# Substitutions in a minibinder against a Nitrospirota protein

The target is a beta-lactamase-related domain-containing protein from a Nitrospirota bacterium, or possibly one domain of it. Its site is a largely hydrophobic patch formed by helices, a connecting loop and the end of a strand.

Target sequence: MKHKLKGNYEREREVWLDGERLDPKPSQKYHNHSPDGFNWGYLGSGCAQLALAIMLKLTGEAVGYQMFKEKVIAGLPQGESFEIEFEL

Starting binder, 89 residues: DIEVEDMELIKNKDGTYNITIKFKTKEDAIKRYRTLKFLFGAILSKDGLSLTVSNVTLKMIIENILPPKEQYQLFKKYGLLEEAEKLMQ

Co-folded model of the target and the binder:
């Protein structure tokens, strides 16, 4: 199934998944990698937090989130807004 | 809530593992299959109840393939709890 992911770097790095704002708090409660929320474009704690939030939202499980970070999140444009599609 | 019925761990000659996960329902298997196919190239069995992920390390199982409850079940079954604990540190 195709999904849309949109990041607005200049609006506090807010992220939108399939048109819904992705709240960092549920993923932080599950495993808090990054108290400051989400980031992208490299291999780091904010990127792990984003990957975890996406996997929990889409699948209900944390399964695969570190690999999702490596395959998808780390390749996004660092320090910039983005809009992509991915299939899961 | 995905329910796993059983898991099998087979060690390869190169020291990696093949893990097979048997689910109680095809519906649960399909949910996990979508993720593990995309990320790890998992293969769904013909009866639709099992997934196999090949050539993975214990660290990959811990970090990516199984949720903690299933990890504990697997590592207990194969006597790997101590090894797994070292990898988590």
């Amino acid at each position: 199934m195709k999904h849309k992911l949109k990041g607005n770097y200049e609006r506090e790095r807010e992220v939108w998944l399939d048109g819904e704002r992705l709240d960092p708090k549920p993923s932080q409660k599950y495993h808090n990698h990054s108290p400051d929320g989400f980031n992208w474009g490299y291999l780091g704690s904010g990127c792990a937090q984003l990957a975890l939030a996406i996997m929990l939202k889409l699948t209900g499980e944390a399964v695969g989130y570190q690999m999702f970070k490596e395959k998808v999140i780390a390749g996004l444009p660092q320090g910039e807004s983005f809009e992509i599609e991915f299939e899961l | 809530d995905i329910e796993v019925e059983d898991m099998e761990l087979i060690k390869n000659k190169d020291g990696t593992y093949n893990i097979t996960i048997k689910f109680k329902t095809k519906e649960d298997a399909i949910k996990r299959y979508r993720t593990l196919k995309f990320l790890f190239g998992a293969i769904l069995s013909k009866d639709g109840l099992s997934l196999t992920v090949s050539n993975v390390t214990l660290k990959m199982i811990i970090e990516n393939i199984l949720p903690p409850k299933e990890q504990y079940q697997l590592f207990k079954k194969y006597g790997l709890l101590e090894e797994a604990e070292k990898l988590m540190q």

All structures and outcomes described here are computational predictions, not measurements.

The binder's first helix lays Thr35, Leu36, Phe38, Leu39 and Phe40 across a surface that includes target Met55, Val63, Met67, Phe68 and Leu88. Binder Arg32 forms a salt bridge with target Glu61, and Asn64, in a binder loop, meets the backbone around target Gly64. Each mutant is made from the best design so far, called the parent, and compared with it.

## p.Thr35Phe, p.Phe38Met and p.Asn64Tyr

If these three substitutions are introduced, predicted binding is severely impaired, and no reliable complex emerges. In the parent, Thr35 touches target Met55 and Val63, Phe38 touches target Phe68, Val72 and Leu88, and Asn64 hydrogen-bonds to the target backbone. Two new aromatic rings may crowd the interface, but no single substitution can be blamed.

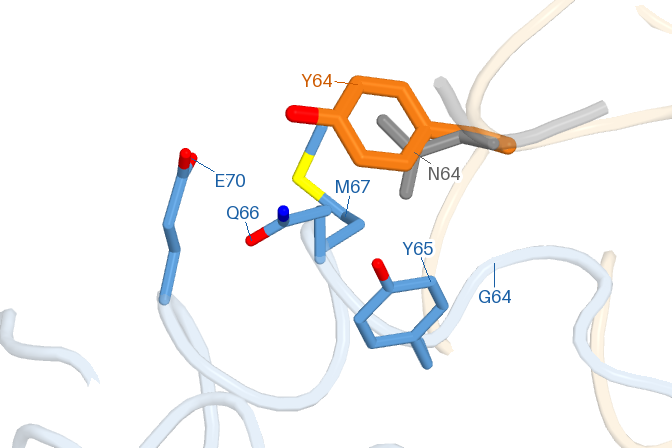
p.Asn64Tyr near target Gly64 to Met67, with the old side chain gray, the new one orange and target residues blue. Dashes in these pictures mark polar contacts in a single prediction; the discussion ignores those that don't recur across predictions.

## p.Asn64Gln

As a variant of the parent, p.Asn64Gln is a weaker predicted binder. Binder Asn64 hydrogen-bonds to the backbone of target Gln66 and Met67. Glutamine keeps the bond to Met67 and a main-chain bond to target Gly64, but loses the one to Gln66. Its extra methylene probably carries the amide too far to serve both.

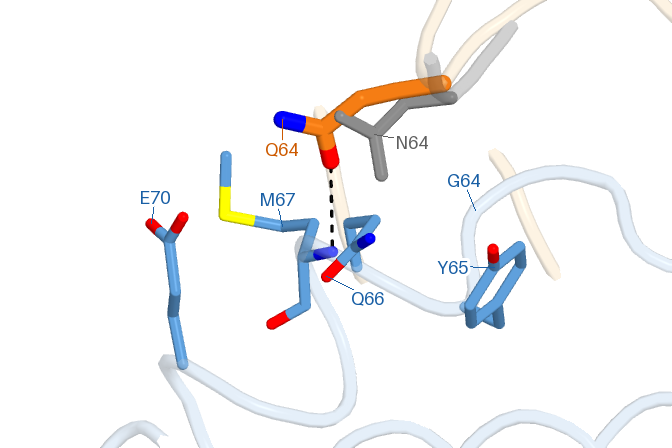
p.Asn64Gln beside target Gly64, Gln66 and Met67.

## p.Asn64Asp

For the p.Asn64Asp mutant, the computed verdict is an improved binder. Aspartate gives up packing against target Met67, but hydrogen-bonds to the backbone all along target Gly64, Tyr65, Gln66 and Met67. A target helix begins here, and the first turn of a helix offers unpaired NH groups and a partial positive charge. A short carboxylate plausibly caps it better than a neutral amide. This mutant becomes the parent.

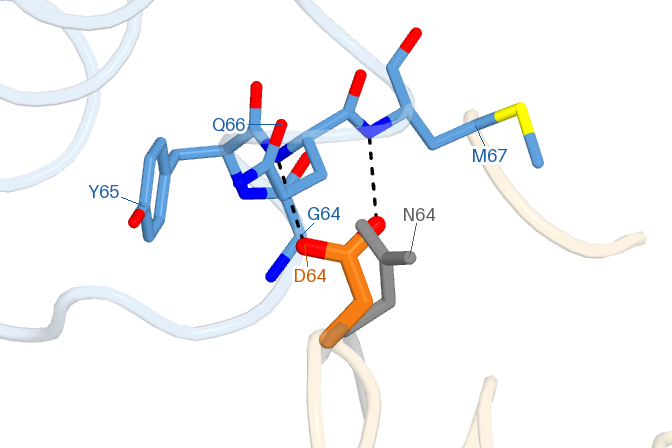
p.Asn64Asp beside target Gly64, Tyr65, Gln66 and Met67.

## p.Leu36Lys, p.Leu39Ile and p.Glu63Asp

If this trio is introduced, the expected result is a large impairment, with no dependable binding arrangement. The parent's Leu36 rests on target Val63 and its Leu39 on target Gly64, Met67 and Phe68, while Glu63, in the binder's second helix, only grazes the target. A charge beside valine or altered branching at position 39 could each spoil the packing.

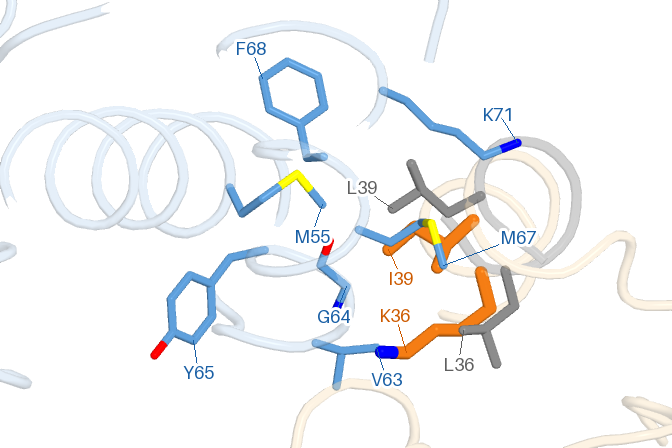
p.Leu39Ile and p.Leu36Lys superimposed on the parent's pose, near target Val63, Met67 and Phe68.

## p.Arg32Ala

Relative to the parent, p.Arg32Ala is predicted to be a far weaker binder. Alanine cannot form the salt bridge to target Glu61 and offers little to pack against target Val63, and the binder's placement becomes uncertain. This lone substitution suggests that arginine anchors the first helix, though it does not separate charge from reach.

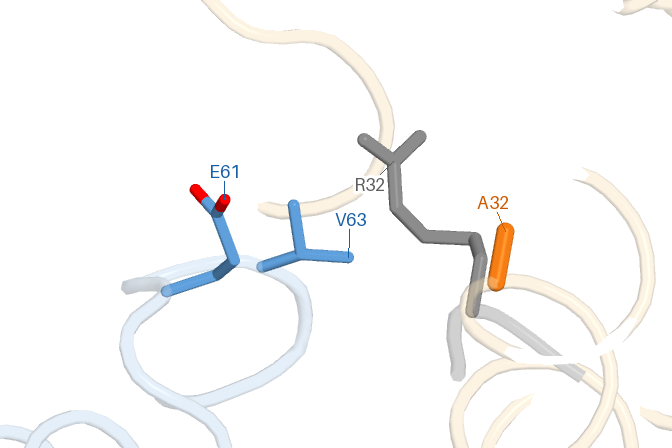
p.Arg32Ala with target Glu61 and Val63.

## p.Leu39Lys and p.Glu63Arg

The modelled verdict on this double mutant is a greatly impaired binder, lacking a well-defined position on the target. Lysine brings a charge to where leucine lay against target Met67 and Phe68, and burying it would probably be costly. Arginine also reverses a charge near target Tyr65 and Gln66, so it may share responsibility.

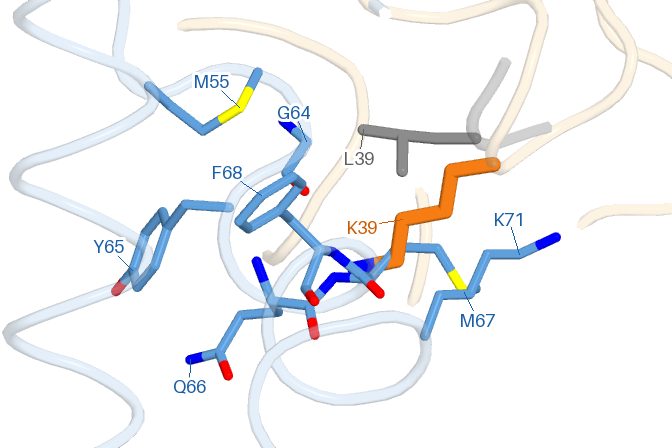
p.Leu39Lys overlaid on the parent's pose, near target Gly64, Met67 and Phe68.

## p.Arg32Met and p.Asp64Asn

If both substitutions are made, predicted binding falls sharply, and no trustworthy complex results. Methionine retains much of arginine's length but cannot pair with the charge of target Glu61. Asparagine restores the less favored partner for the target backbone. The loss is consistent with weakening two polar anchors at once.

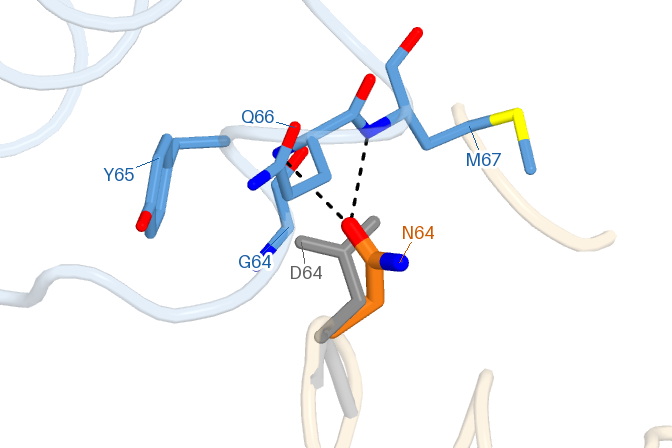
p.Asp64Asn beside target Gly64 to Met67.

## p.Phe40Met

As a variant of the parent, p.Phe40Met is a much weaker binder in prediction. Methionine still touches target Met67, as phenylalanine did. Binder Asp64 loses a hydrogen bond to target Gly64 while gaining contact with Met67, and binder Glu63 now meets target Gln66. These modest shifts hardly explain so large a loss, although a rigid ring may seat the interface better than a flexible chain.

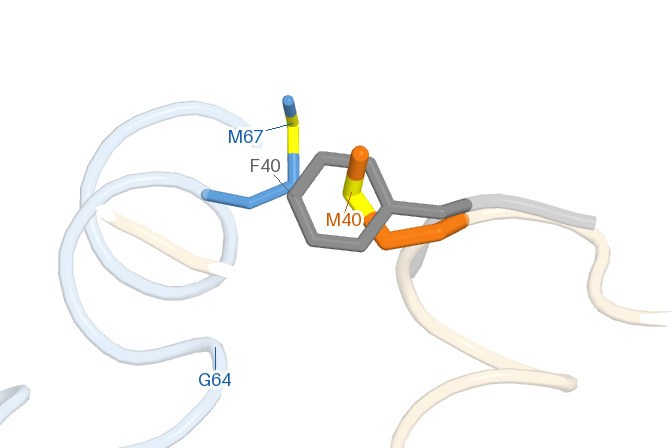
p.Phe40Met with target Gly64 and Met67.

## p.Thr35Val and p.Phe38Ile

For this pair, the predicted verdict is a better binder. Valine replaces threonine's hydroxyl with a methyl group, keeps contact with target Met55 and Val63, and adds target Thr59. Isoleucine retains target Leu88 but gives up Phe68 and Val72, while binder Leu39 now also reaches Leu88. The helix may settle more snugly with less polarity and bulk, though neither substitution is tested alone. Both are carried forward.

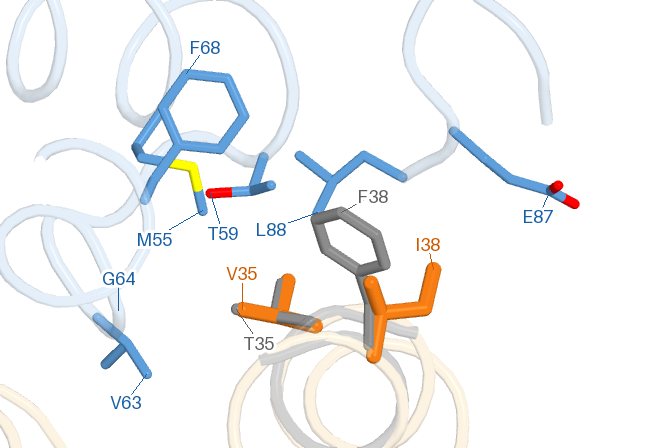
p.Thr35Val and p.Phe38Ile among target Met55, Thr59, Val63, Phe68 and Leu88.

## p.Glu8Lys, p.Leu39Asp and p.Phe40Tyr

If these substitutions are introduced, binding is expected to suffer greatly, and the binder cannot be placed reliably. Binder Glu8 lies in a strand with no consistent target contact. A likelier cause is the carboxylate at position 39, where leucine met target Met67, Phe68 and Leu88. Tyrosine's added hydroxyl near Met67 may also contribute.

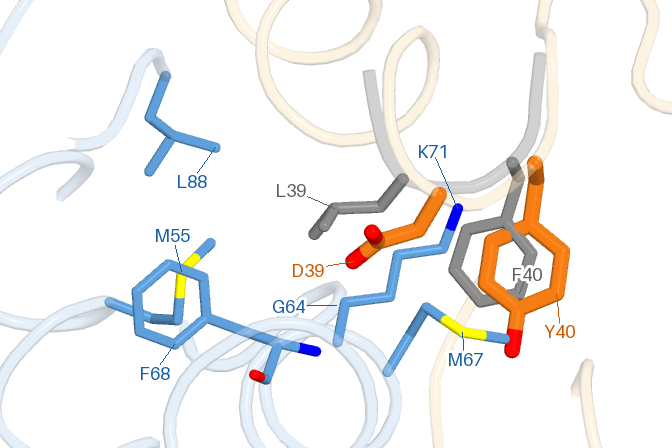
p.Leu39Asp and p.Phe40Tyr mapped onto the parent's pose, near target Met67, Phe68 and Leu88.

## p.Leu36Phe, p.Asp64His and p.Ile65Leu

Compared with the parent, this mutant is a far poorer predicted binder. Histidine lies against target Gln66 and Met67 but makes none of aspartate's hydrogen bonds. Binder Phe36 keeps the contact with target Val63, which binder Leu65 only brushes and binder Val35 loses. Binder Ile2 and Phe40 gain contacts with target Glu61 and Gly64, respectively. Loss of the helix cap is the most plausible cause, although it is not isolated.

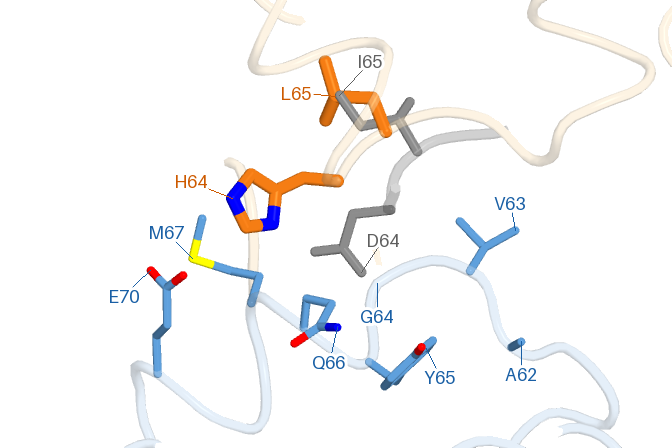
p.Asp64His and p.Ile65Leu beside target Val63 to Met67.

## p.Pro67Asp

The computed verdict on p.Pro67Asp is a roughly equivalent binder. The loop proline only skims target Glu61 and Val63. Aspartate puts a like charge near Glu61, and binder Val35 loses contact with target Met55 and Val63. Both changes look unfavorable, so the contacts do not explain the tolerance. The parent is retained.

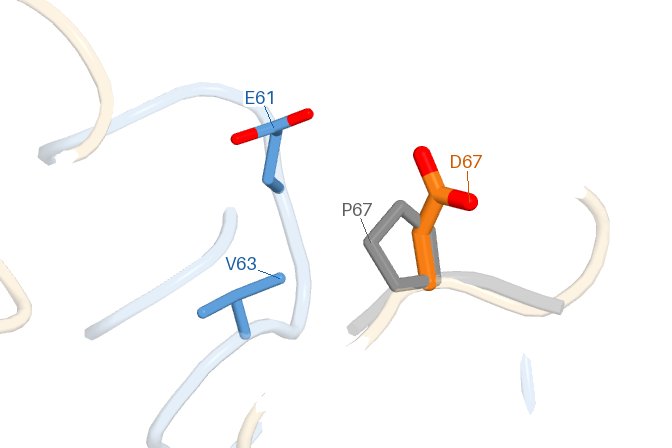
p.Pro67Asp with target Glu61 and Val63.

## p.Leu36Phe, p.Glu63Asp and p.Pro67Asp

If these three are introduced together, predicted binding improves. Binder Phe36 takes over leucine's contact with target Val63, binder Asp63 stays at the fringe of target Tyr65 and Gln66, and binder Asp67 again approaches target Glu61. Binder Phe40 gains target Gly64, while binder Val35 loses target Met55 and Val63.

Because p.Pro67Asp alone changes little, the gain presumably involves one or both of its companions, or the combination. The new Phe40 contact appears in both mutants bearing Phe36, hinting that the larger ring adjusts how the helix sits. All three substitutions enter the parent.

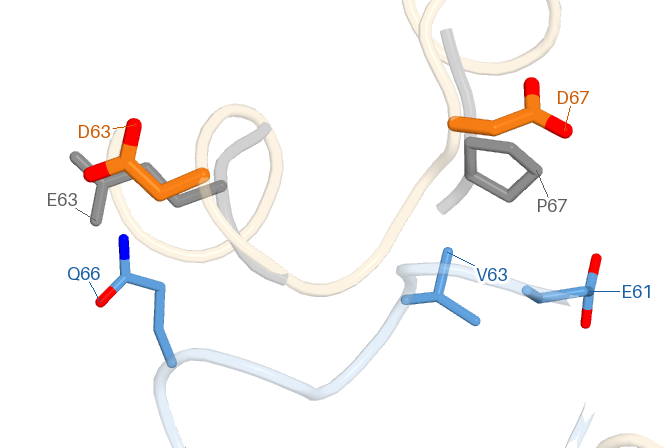
p.Pro67Asp and p.Glu63Asp with target Glu61, Val63 and Gln66.

## p.Ile65Phe

As a variant of the new parent, p.Ile65Phe is modelled to bind far more weakly. Either side chain makes only glancing contact with target Val63, and binder Ile2 gains a contact with target Glu61. These contacts leave the loss unexplained. The ring might disturb the binder loop that presents Asp64.

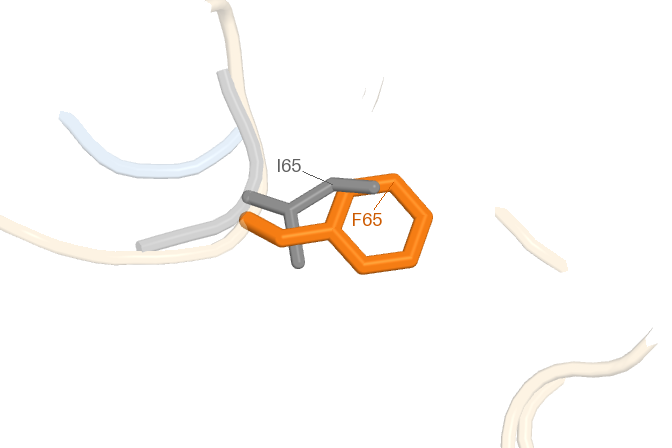
p.Ile65Phe, with no target residue near enough to be drawn.

## p.Val35Gly, p.Ile38Lys and p.Leu39Tyr

For this triple mutant, the predicted verdict is a severely impaired binder, with no convincing docked arrangement. Glycine removes the side chain touching target Thr59 and may loosen the helix. Lysine replaces a hydrophobic contact with target Glu87 and Leu88. Tyrosine may be too large for leucine's place among target Met55, Met67, Phe68 and Leu88. Any of these could contribute.

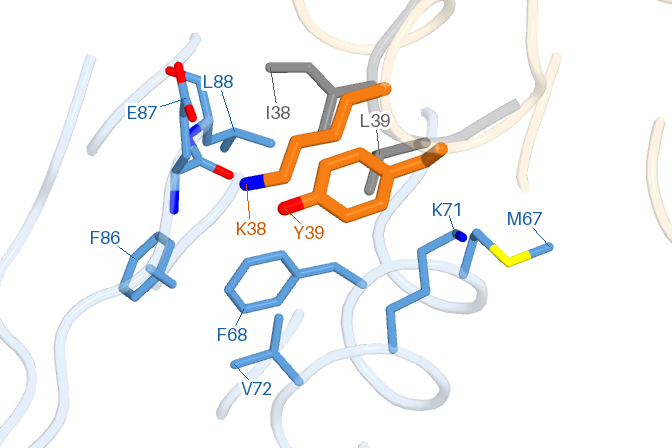
p.Leu39Tyr and p.Ile38Lys set onto the parent's pose, near target Met67, Phe68, Glu87 and Leu88.

## p.Phe40Lys

If p.Phe40Lys is introduced, computed binding is much worse. Lysine still reaches target Met67 but loses target Gly64. New contacts from binder Val35 to target Met55 and from binder Asp64 to target Met67 evidently do not compensate. Since uncharged methionine also fares badly here, loss of the ring is a better common explanation than charge.

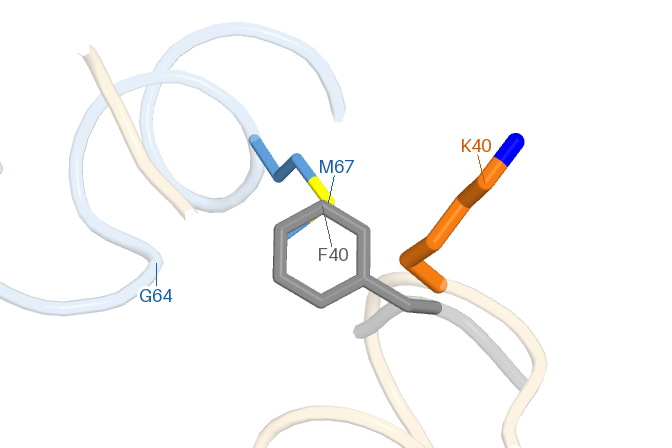
p.Phe40Lys with target Gly64 and Met67.

## The resulting design

The best design carries p.Thr35Val, p.Leu36Phe, p.Phe38Ile, p.Glu63Asp, p.Asn64Asp and p.Pro67Asp. It is predicted to bind far better than the starting binder, and its interface is modelled with confidence.

Final sequence: DIEVEDMELIKNKDGTYNITIKFKTKEDAIKRYRVFKILFGAILSKDGLSLTVSNVTLKMIIDDILDPKEQYQLFKKYGLLEEAEKLMQ

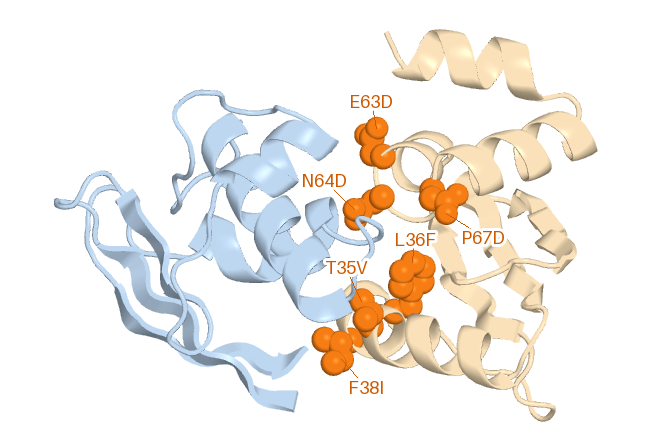
The final complex, with the target pale blue, the binder pale orange and side chains that differ from the start as orange spheres.

## What this target wants from a binder

The predictions favor a hydrophobic helix face held by two polar anchors. Binder Arg32 pairs with target Glu61, and binder Asp64 hydrogen-bonds to the backbone from target Gly64 to Met67, where it does better than asparagine, and asparagine better than glutamine.

On the helix face, they favor Leu39 against target Met55, Met67, Phe68 and Leu88, and Phe40 against target Gly64 and Met67. Binder Val35, Phe36 and Ile38 supply nonpolar contacts with target Thr59, Val63 and Leu88, respectively, although each is supported only in combination. Binder positions 63 and 67 are peripheral and accept aspartate.

The predictions argue against removing Arg32, exchanging the Phe40 ring for a flexible chain, enlarging residue 64 or placing phenylalanine at position 65. Every mutant that replaces Leu39 also fares far worse, though always alongside other substitutions, so leucine remains the safest choice there.